# Binding the strand edge of a universal stress protein

The edge of a β-sheet poses a particular chemical problem. Its backbone offers hydrogen bonds to any strand that lines up beside it, but water can make those bonds too, so a binder must also fit its side chains to the surrounding surface. Here the target is a universal stress protein, and the binder is a 73-residue miniprotein.

Target sequence: MYSNILVALDGSETSSRALEAALTLASESGARLTPVYVVDFMAPAYDALGYDPSILIGAFREEGQRVTDDAAKRMAARGVSGATQIVDVDAGEDIAHRILSAARQVGADLIVMGTHGRRGFRRLVLGSVAERVLRGAACPVLMITAHGAPAPAAETAAASSEKESS

Starting binder: PPPRVVPIIYDPRTGLLRLYFERGDNSDPSRPPEESEREDVREYREALAPDFEFVRLERVGGYNVYIFRRKPR

Co-folded model of the target and the binder:
Amino acid sequence: MYSNILVALDGSETSSRALEAALTLASESGARLTPVYVVDFMAPAYDALGYDPSILIGAFREEGQRVTDDAAKRMAARGVSGATQIVDVDAGEDIAHRILSAARQVGADLIVMGTHGRRGFRRLVLGSVAERVLRGAACPVLMITAHGAPAPAAETAAASSEKESS
Amino acid sequence: PPPRVVPIIYDPRTGLLRLYFERGDNSDPSRPPEESEREDVREYREALAPDFEFVRLERVGGYNVYIFRRKPR
């Protein structure tokens, strides 16, 4: 069973479903949960459209606060221990690298995330962040799709998969 | 039809990635469920192809479990 679960949030519907799955797993296993919101600039859009970067950064940080506050409330309601984080992407990093380093720092033995970031597509395709997390992960990764609400079946399927593969 | 949840789990210890498609669930209500599943699987297979190869389909309970193996680095 898992002891330390990290869930990556970006305010999208898929990340909200990932949070619900992570809450269910943490509640049932007694694991500590660390929701992480990663702030990344849209540097190309800034250059192309002349946006004030301070306004854009502020909007992302405000969203991160709302998203992580919601996560903390849901954790408290379910008796799930842990702390939320809002982290920035440094120069030379990407979102996936930041997720992986956060997972290492908290000693995560499971990473939970959505298959798409905040820029989701109309079709079910792995986003570039999810693909990179898969490539670099040192612990199991559970990914939740945008197709529907997370359900207890998702947790059961993951547990059955680990059992069968052993 | 209700929205589909497709759990995906990757275990780096074995290098196996599993896609859990609940049979009869439908991600696109404008299509038959089997056709919707085939299209979703094709998209995942294409997205995974750089690093994963398809191994087999396994039926487990009410799920079609599509199993992929990580390619050597």

All structures and outcomes here are computed predictions, untested by experiment.

At the start, the binder's first strand runs alongside the target's, with binder I8 and Y10 making backbone hydrogen bonds to target M143 and V141. Binder P12 rests against target A138, C139 and P140, while binder D51 and R70 meet target R135. Each trial edits the working design, meaning the best so far. Residues numbered above 73 always belong to the target.

## The first strand and its surroundings

What happens with R4E+E43P, in the binder's first strand and its helix? Predicted affinity rises. Position 4 gives up its backbone hydrogen bond with target H147, while P43 settles against V125, where the glutamate only grazed R123 and L124. The binder shifts, and its Y44 trades L124 for V125. Better nonpolar contact may be the reason, though neither edit can be credited alone. Both are carried forward.

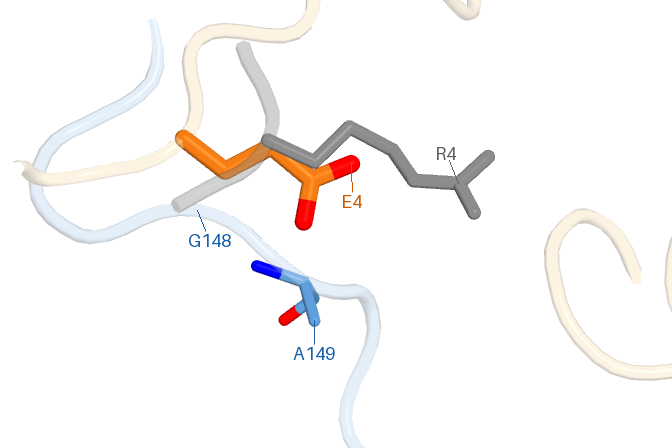
R4E near target G148 and A149, with the old binder laid onto the new pose, the old side chain gray, the new one orange and target residues blue. Throughout, dashed lines are the polar contacts of just the one model drawn; the text counts only contacts that most of the models share.

How does P7E+D11F, further along the first strand, fare? The design is predicted to bind more tightly. Both old residues made only glancing contact. In a shifted pose, E7 lies against target L142 and hydrogen-bonds to the backbone of A151, and F11 meets P140, A159 and K163. The longer side chains seem to reach unused surface, outweighing some lost contact with R135. Both edits join the working design.

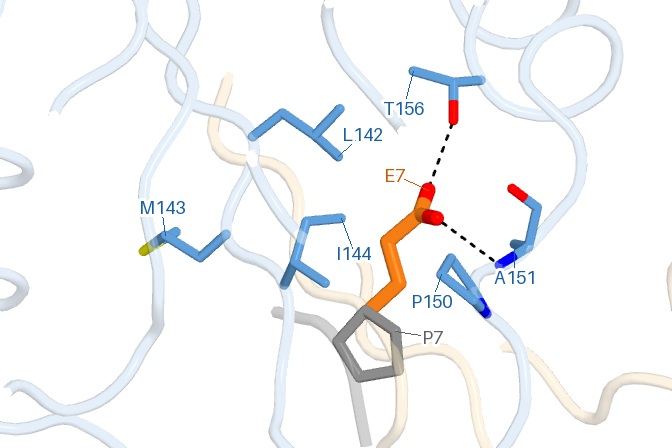
P7E among target L142, I144, A151 and T156, with the old binder laid onto the new pose.

What about I8E+Y10M, in the middle of that strand? Predicted affinity falls sharply. I8 and Y10 pair with the target's backbone and cover M143 and L134, and the variant has no reliable bound arrangement. A charge beside methionine and the loss of an aromatic ring are both plausible causes, and the pair is dropped.

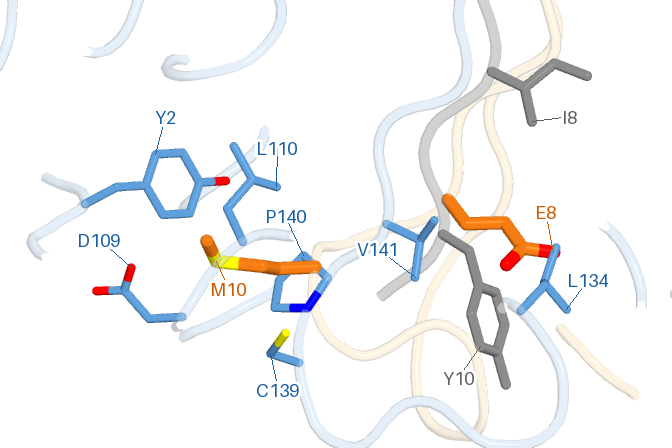
I8E+Y10M laid onto the earlier pose, near target L134, P140 and V141.

Does I9F+P12I, in the strand and the following loop, change things? This variant is predicted to bind far worse. In the working design, I9 touches target L142 and P12 nestles against the loop from A137 to P140. With the edits, the binder cannot be placed with confidence, perhaps because the larger side chains do not fit.

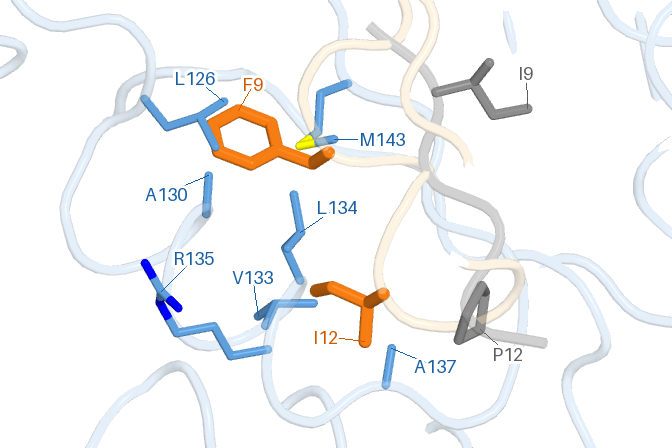
I9F+P12I laid onto the earlier pose, with target L134, A137 and M143.

## Across the binder's sheet and helix

What does Y20H+F52I do in the second and third strands? Predicted affinity is much lower. H20 makes closer contact with target E155 than the tyrosine did, but I52 loses the phenylalanine's hold on L134. Binder L48 picks up contact with that leucine, while the salt bridge from binder D51 to R135 disappears. The losses around this target helix probably outweigh the gains.

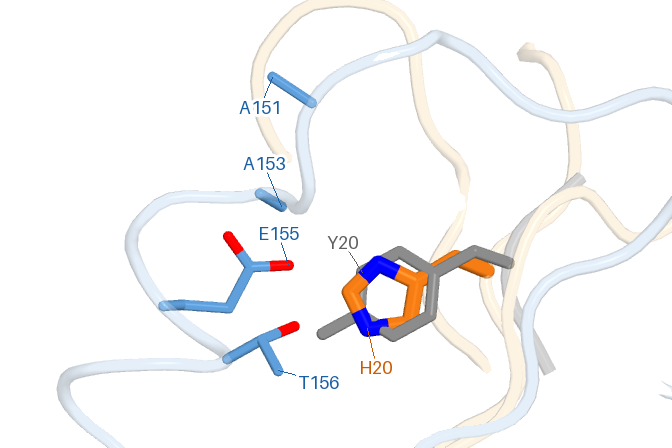
Y20H beside target A151, A153, E155 and T156.

And E22K+Y44H, in the second strand and the helix? Predicted affinity is about the same. Position 22 has no lasting contact with either charge. H44 exchanges the tyrosine's contact with target V125 for contact with L124 and a hydrogen bond to its backbone. It looks like an even trade, and the working design stays as it is.

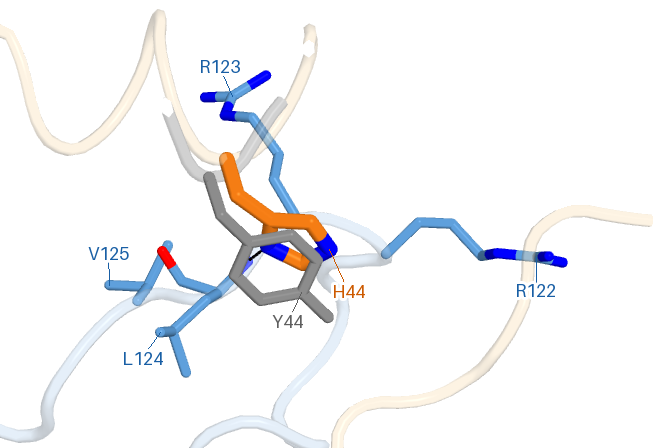
Y44H beside target R122, R123, L124 and V125.

What follows from F11D+Y20V, which restores the original aspartate at 11? Predicted affinity decreases. D11 only brushes target P140, whereas the ring also reached A159 and K163, and V20 loses a faint contact with E155. The pose shifts, and binder I8 no longer rests against M143. Aspartate is probably too short for this patch, although Y20V may share the blame.

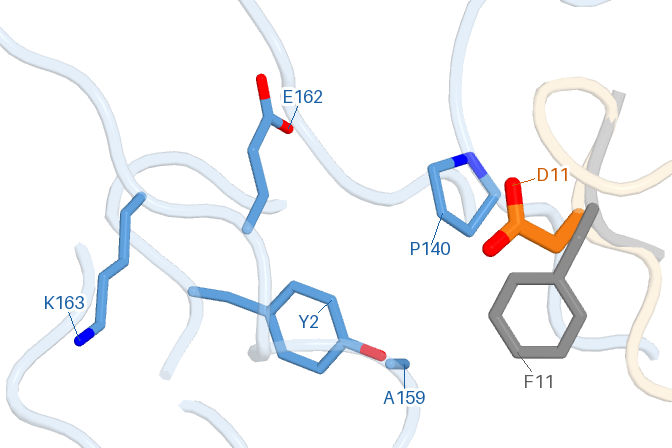
F11D near target P140, A159, E162 and K163.

## Along the paired strand and into the loop

How about V5L alone, early in the first strand? The design is predicted to bind better. Leucine keeps the backbone hydrogen bond to target T145 and also leans against that threonine, probably thanks to its longer reach. Elsewhere, binder E7 gains contact with P152 and a hydrogen bond to the backbone of A153, which binder Y20 now touches too. L5 is carried forward.

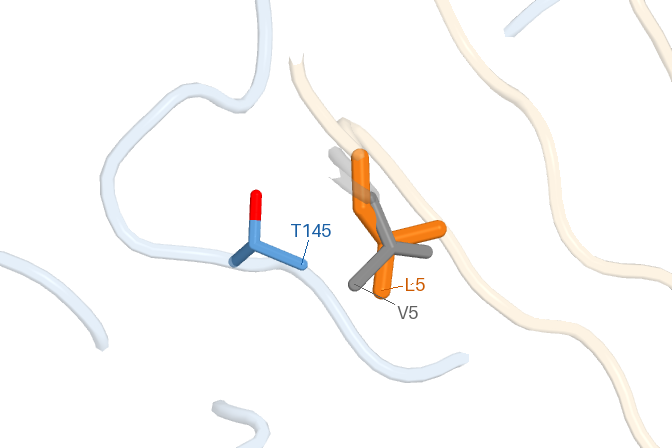
V5L beside target T145.

Where does E4L+L5N take the same stretch? Predicted affinity falls. E4 had been hydrogen-bonding to target H147, and L5 had been holding T145, but their replacements merely skim this loop. The binder shifts and finds new contacts, including its L17 with target L134, which apparently do not make up for the loosened strand end.

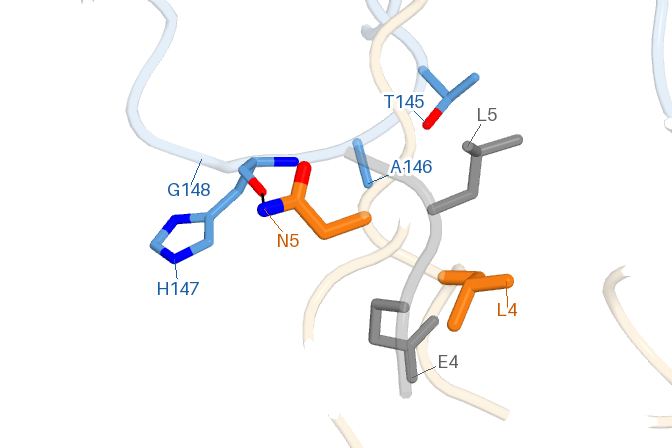
E4L+L5N alongside target T145, A146, H147 and G148.

What is the effect of P12S, in the loop after the strand? The variant is predicted to bind far more weakly. Proline sits against target A137, A138, C139 and P140, and with serine no dependable pose emerges. This single edit shows that the position matters in itself. Proline likely supplies both a compact nonpolar surface and a rigid backbone, and serine offers neither.

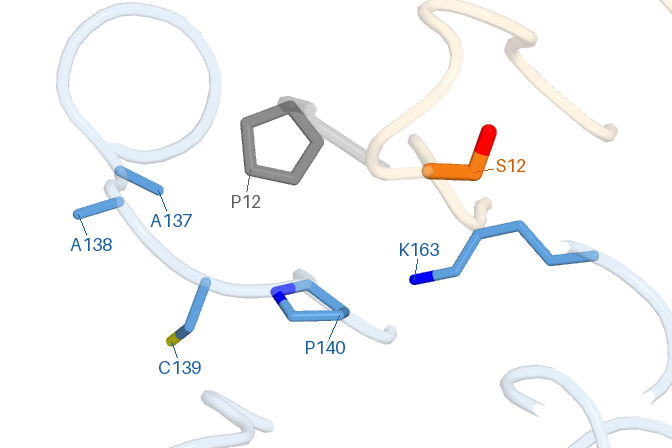
P12S laid onto the earlier pose, by target A137, A138, C139 and P140.

How does the design respond to E7D+Y63H, in the first and fourth strands? Its predicted affinity is lower. E7 lies along target L142 and P152 and hydrogen-bonds to T156 and the backbone of A153. D7, with the same charge but one carbon fewer, makes only light contacts. Binder positions 63 and 20 also lose A153. Reach may matter more than charge here, though the two edits are not separated.

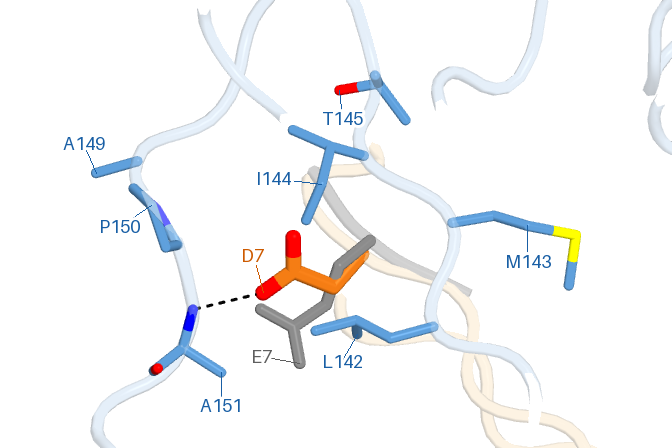
E7D near target L142, M143, I144, T145 and A149.

What if the first strand carries E7A+F11L? It is predicted to bind worse. Alanine cannot make the glutamate's side-chain hydrogen bonds, and as the pose shifts, binder Y20 and Y63 let go of target A153. L11 still meets P140 and A159, with E162 in place of K163. The contacts point toward position 7 as the larger loss, without proving it.

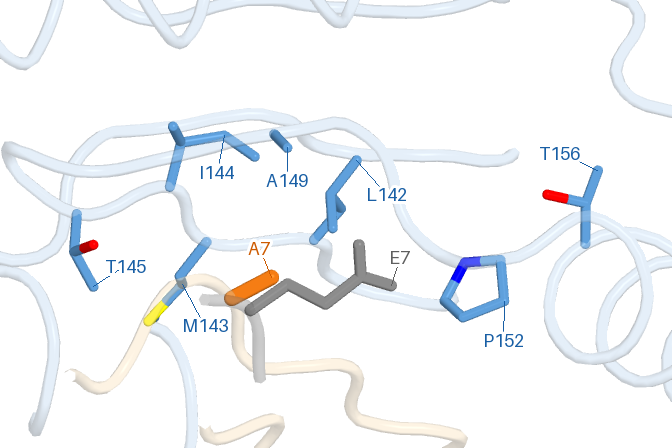
E7A near target L142, T145, P152 and T156.

What does Y10D do on its own, in the paired strand? Predicted affinity decreases steeply, and the binder's placement becomes uncertain. Y10 covers target L134 while its backbone pairs with V141. Aspartate could in principle make the same backbone bond, so the likely trouble is a small, charged side chain where a ring had shielded a leucine.

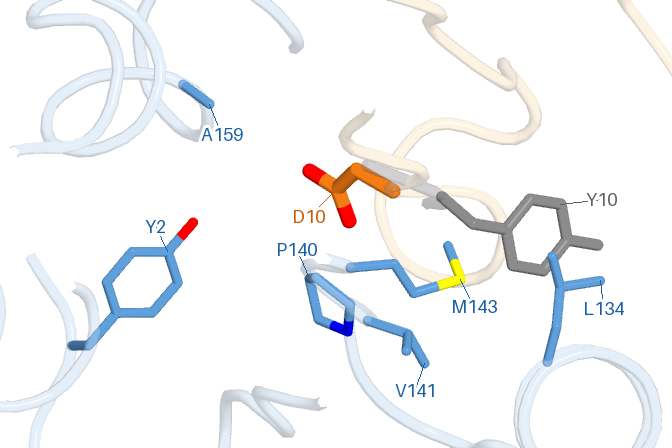
Y10D laid onto the earlier pose, near target L134, V141 and M143.

And the loop edits P12L+T14S? Predicted affinity is far lower, with no trustworthy pose to inspect. T14 has no stable target contact to lose, whereas P12 fits against the target loop ending at P140. Alongside the serine and isoleucine variants, this suggests that a nonpolar side chain is no substitute for proline's shape, though both nonpolar replacements come with another edit.

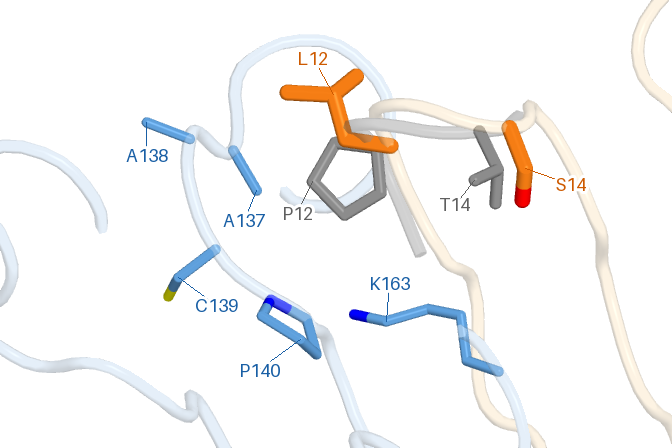
P12L+T14S laid onto the earlier pose, by target A137, A138, C139 and P140.

## Facing the target's helices

Does F52L, in the third strand, make a difference? The design is predicted to bind more weakly. Like isoleucine earlier, leucine fails to keep contact with target L134, which suggests that the ring's reach is needed. Further away, binder E7 slips from P152 and A153 back to A151, and binder Y20 loses A153.

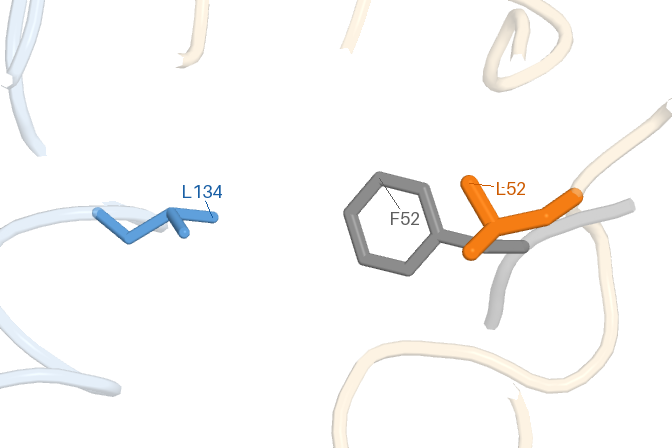
F52L beside target L134.

What comes of F11R, which puts a positive charge at the end of the first strand? Predicted affinity is essentially unchanged. Arginine keeps contact with target P140 and replaces those with A159 and K163 by a salt bridge to E155. Its long chain apparently lets it stand in for the ring. The working design keeps F11.

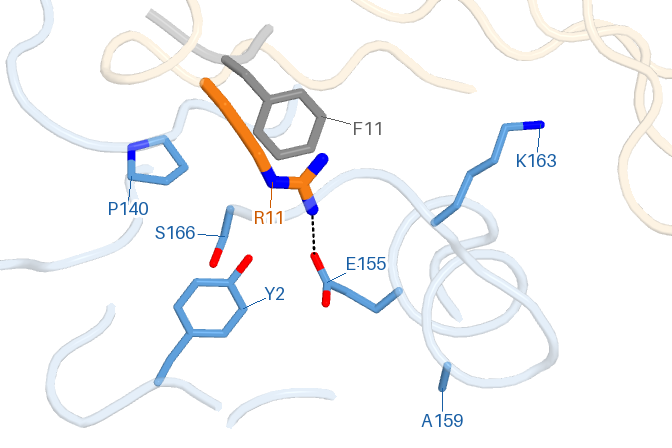
F11R among target P140, E155, A159 and K163.

How does L17K+R70E, in the second and fourth strands, turn out? The variant is predicted to bind much worse and has no convincing pose. Both original residues only graze target L134 and its neighbors, so direct contacts do not explain the size of the loss. A new charge near a nonpolar patch, or a disturbance of the binder's own fold, could be responsible.

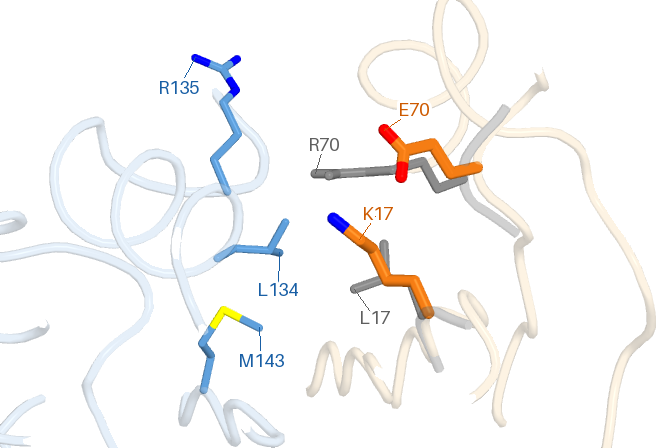
L17K+R70E laid onto the earlier pose, near target L134, R135 and M143.

What about V65R, in the fourth strand? Predicted affinity stays roughly level. Valine makes a marginal contact with target E155, and arginine forms no lasting one despite its complementary charge. Binder I9 gains contact with E155, to no clear effect, and the edit is not kept.

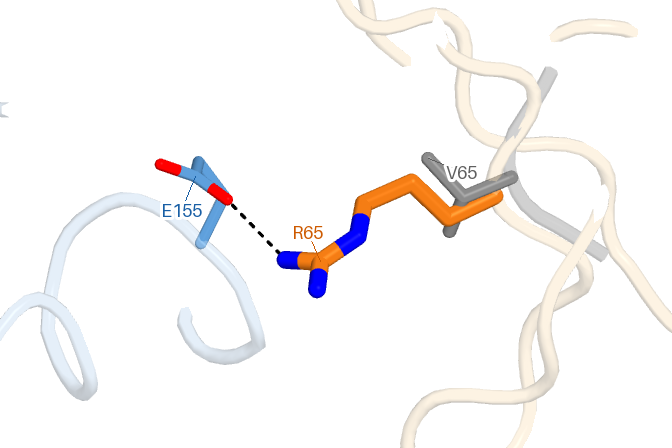
V65R near target E155.

## The whole interface

The best design overall carries R4E+V5L+P7E+D11F+E43P. It is predicted to bind far more tightly than the starting binder, and its interface is modelled with confidence.

Final binder: PPPELVEIIYFPRTGLLRLYFERGDNSDPSRPPEESEREDVRPYREALAPDFEFVRLERVGGYNVYIFRRKPR

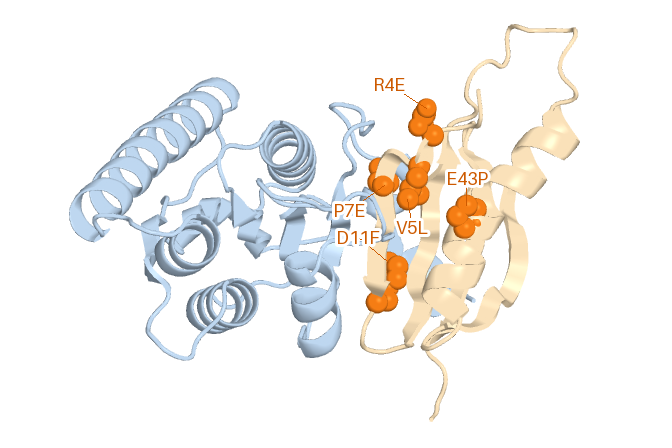
The final complex, with the target pale blue, the binder pale orange and the side chains that differ from the start as orange spheres.

The predictions favor a binder strand whose V6, I8 and Y10 pair with the backbone of target T145, M143 and V141. Around that pairing they favor proline at binder position 12, against the target's A137 to P140 loop, and aromatic rings at 10 and 52 to cover L134. Single edits support each of these choices, as they do leucine over valine at position 5, beside T145.

Elsewhere, reach seems to count. Glutamate at binder position 7 extends to target A153 and T156, although the evidence comes from paired edits, as it does for E4 and P43. Position 11 suits a large side chain that can lie on P140, with phenylalanine and arginine predicted to do about equally well. Binder positions 22, 44 and 65 tolerate the changes tried.

The predictions argue against replacing P12, removing the rings at 10 or 52, or shortening the side chain at 7. More tentatively, they also disfavor charges at binder positions 8 and 17, near the nonpolar surface of target L134 and M143.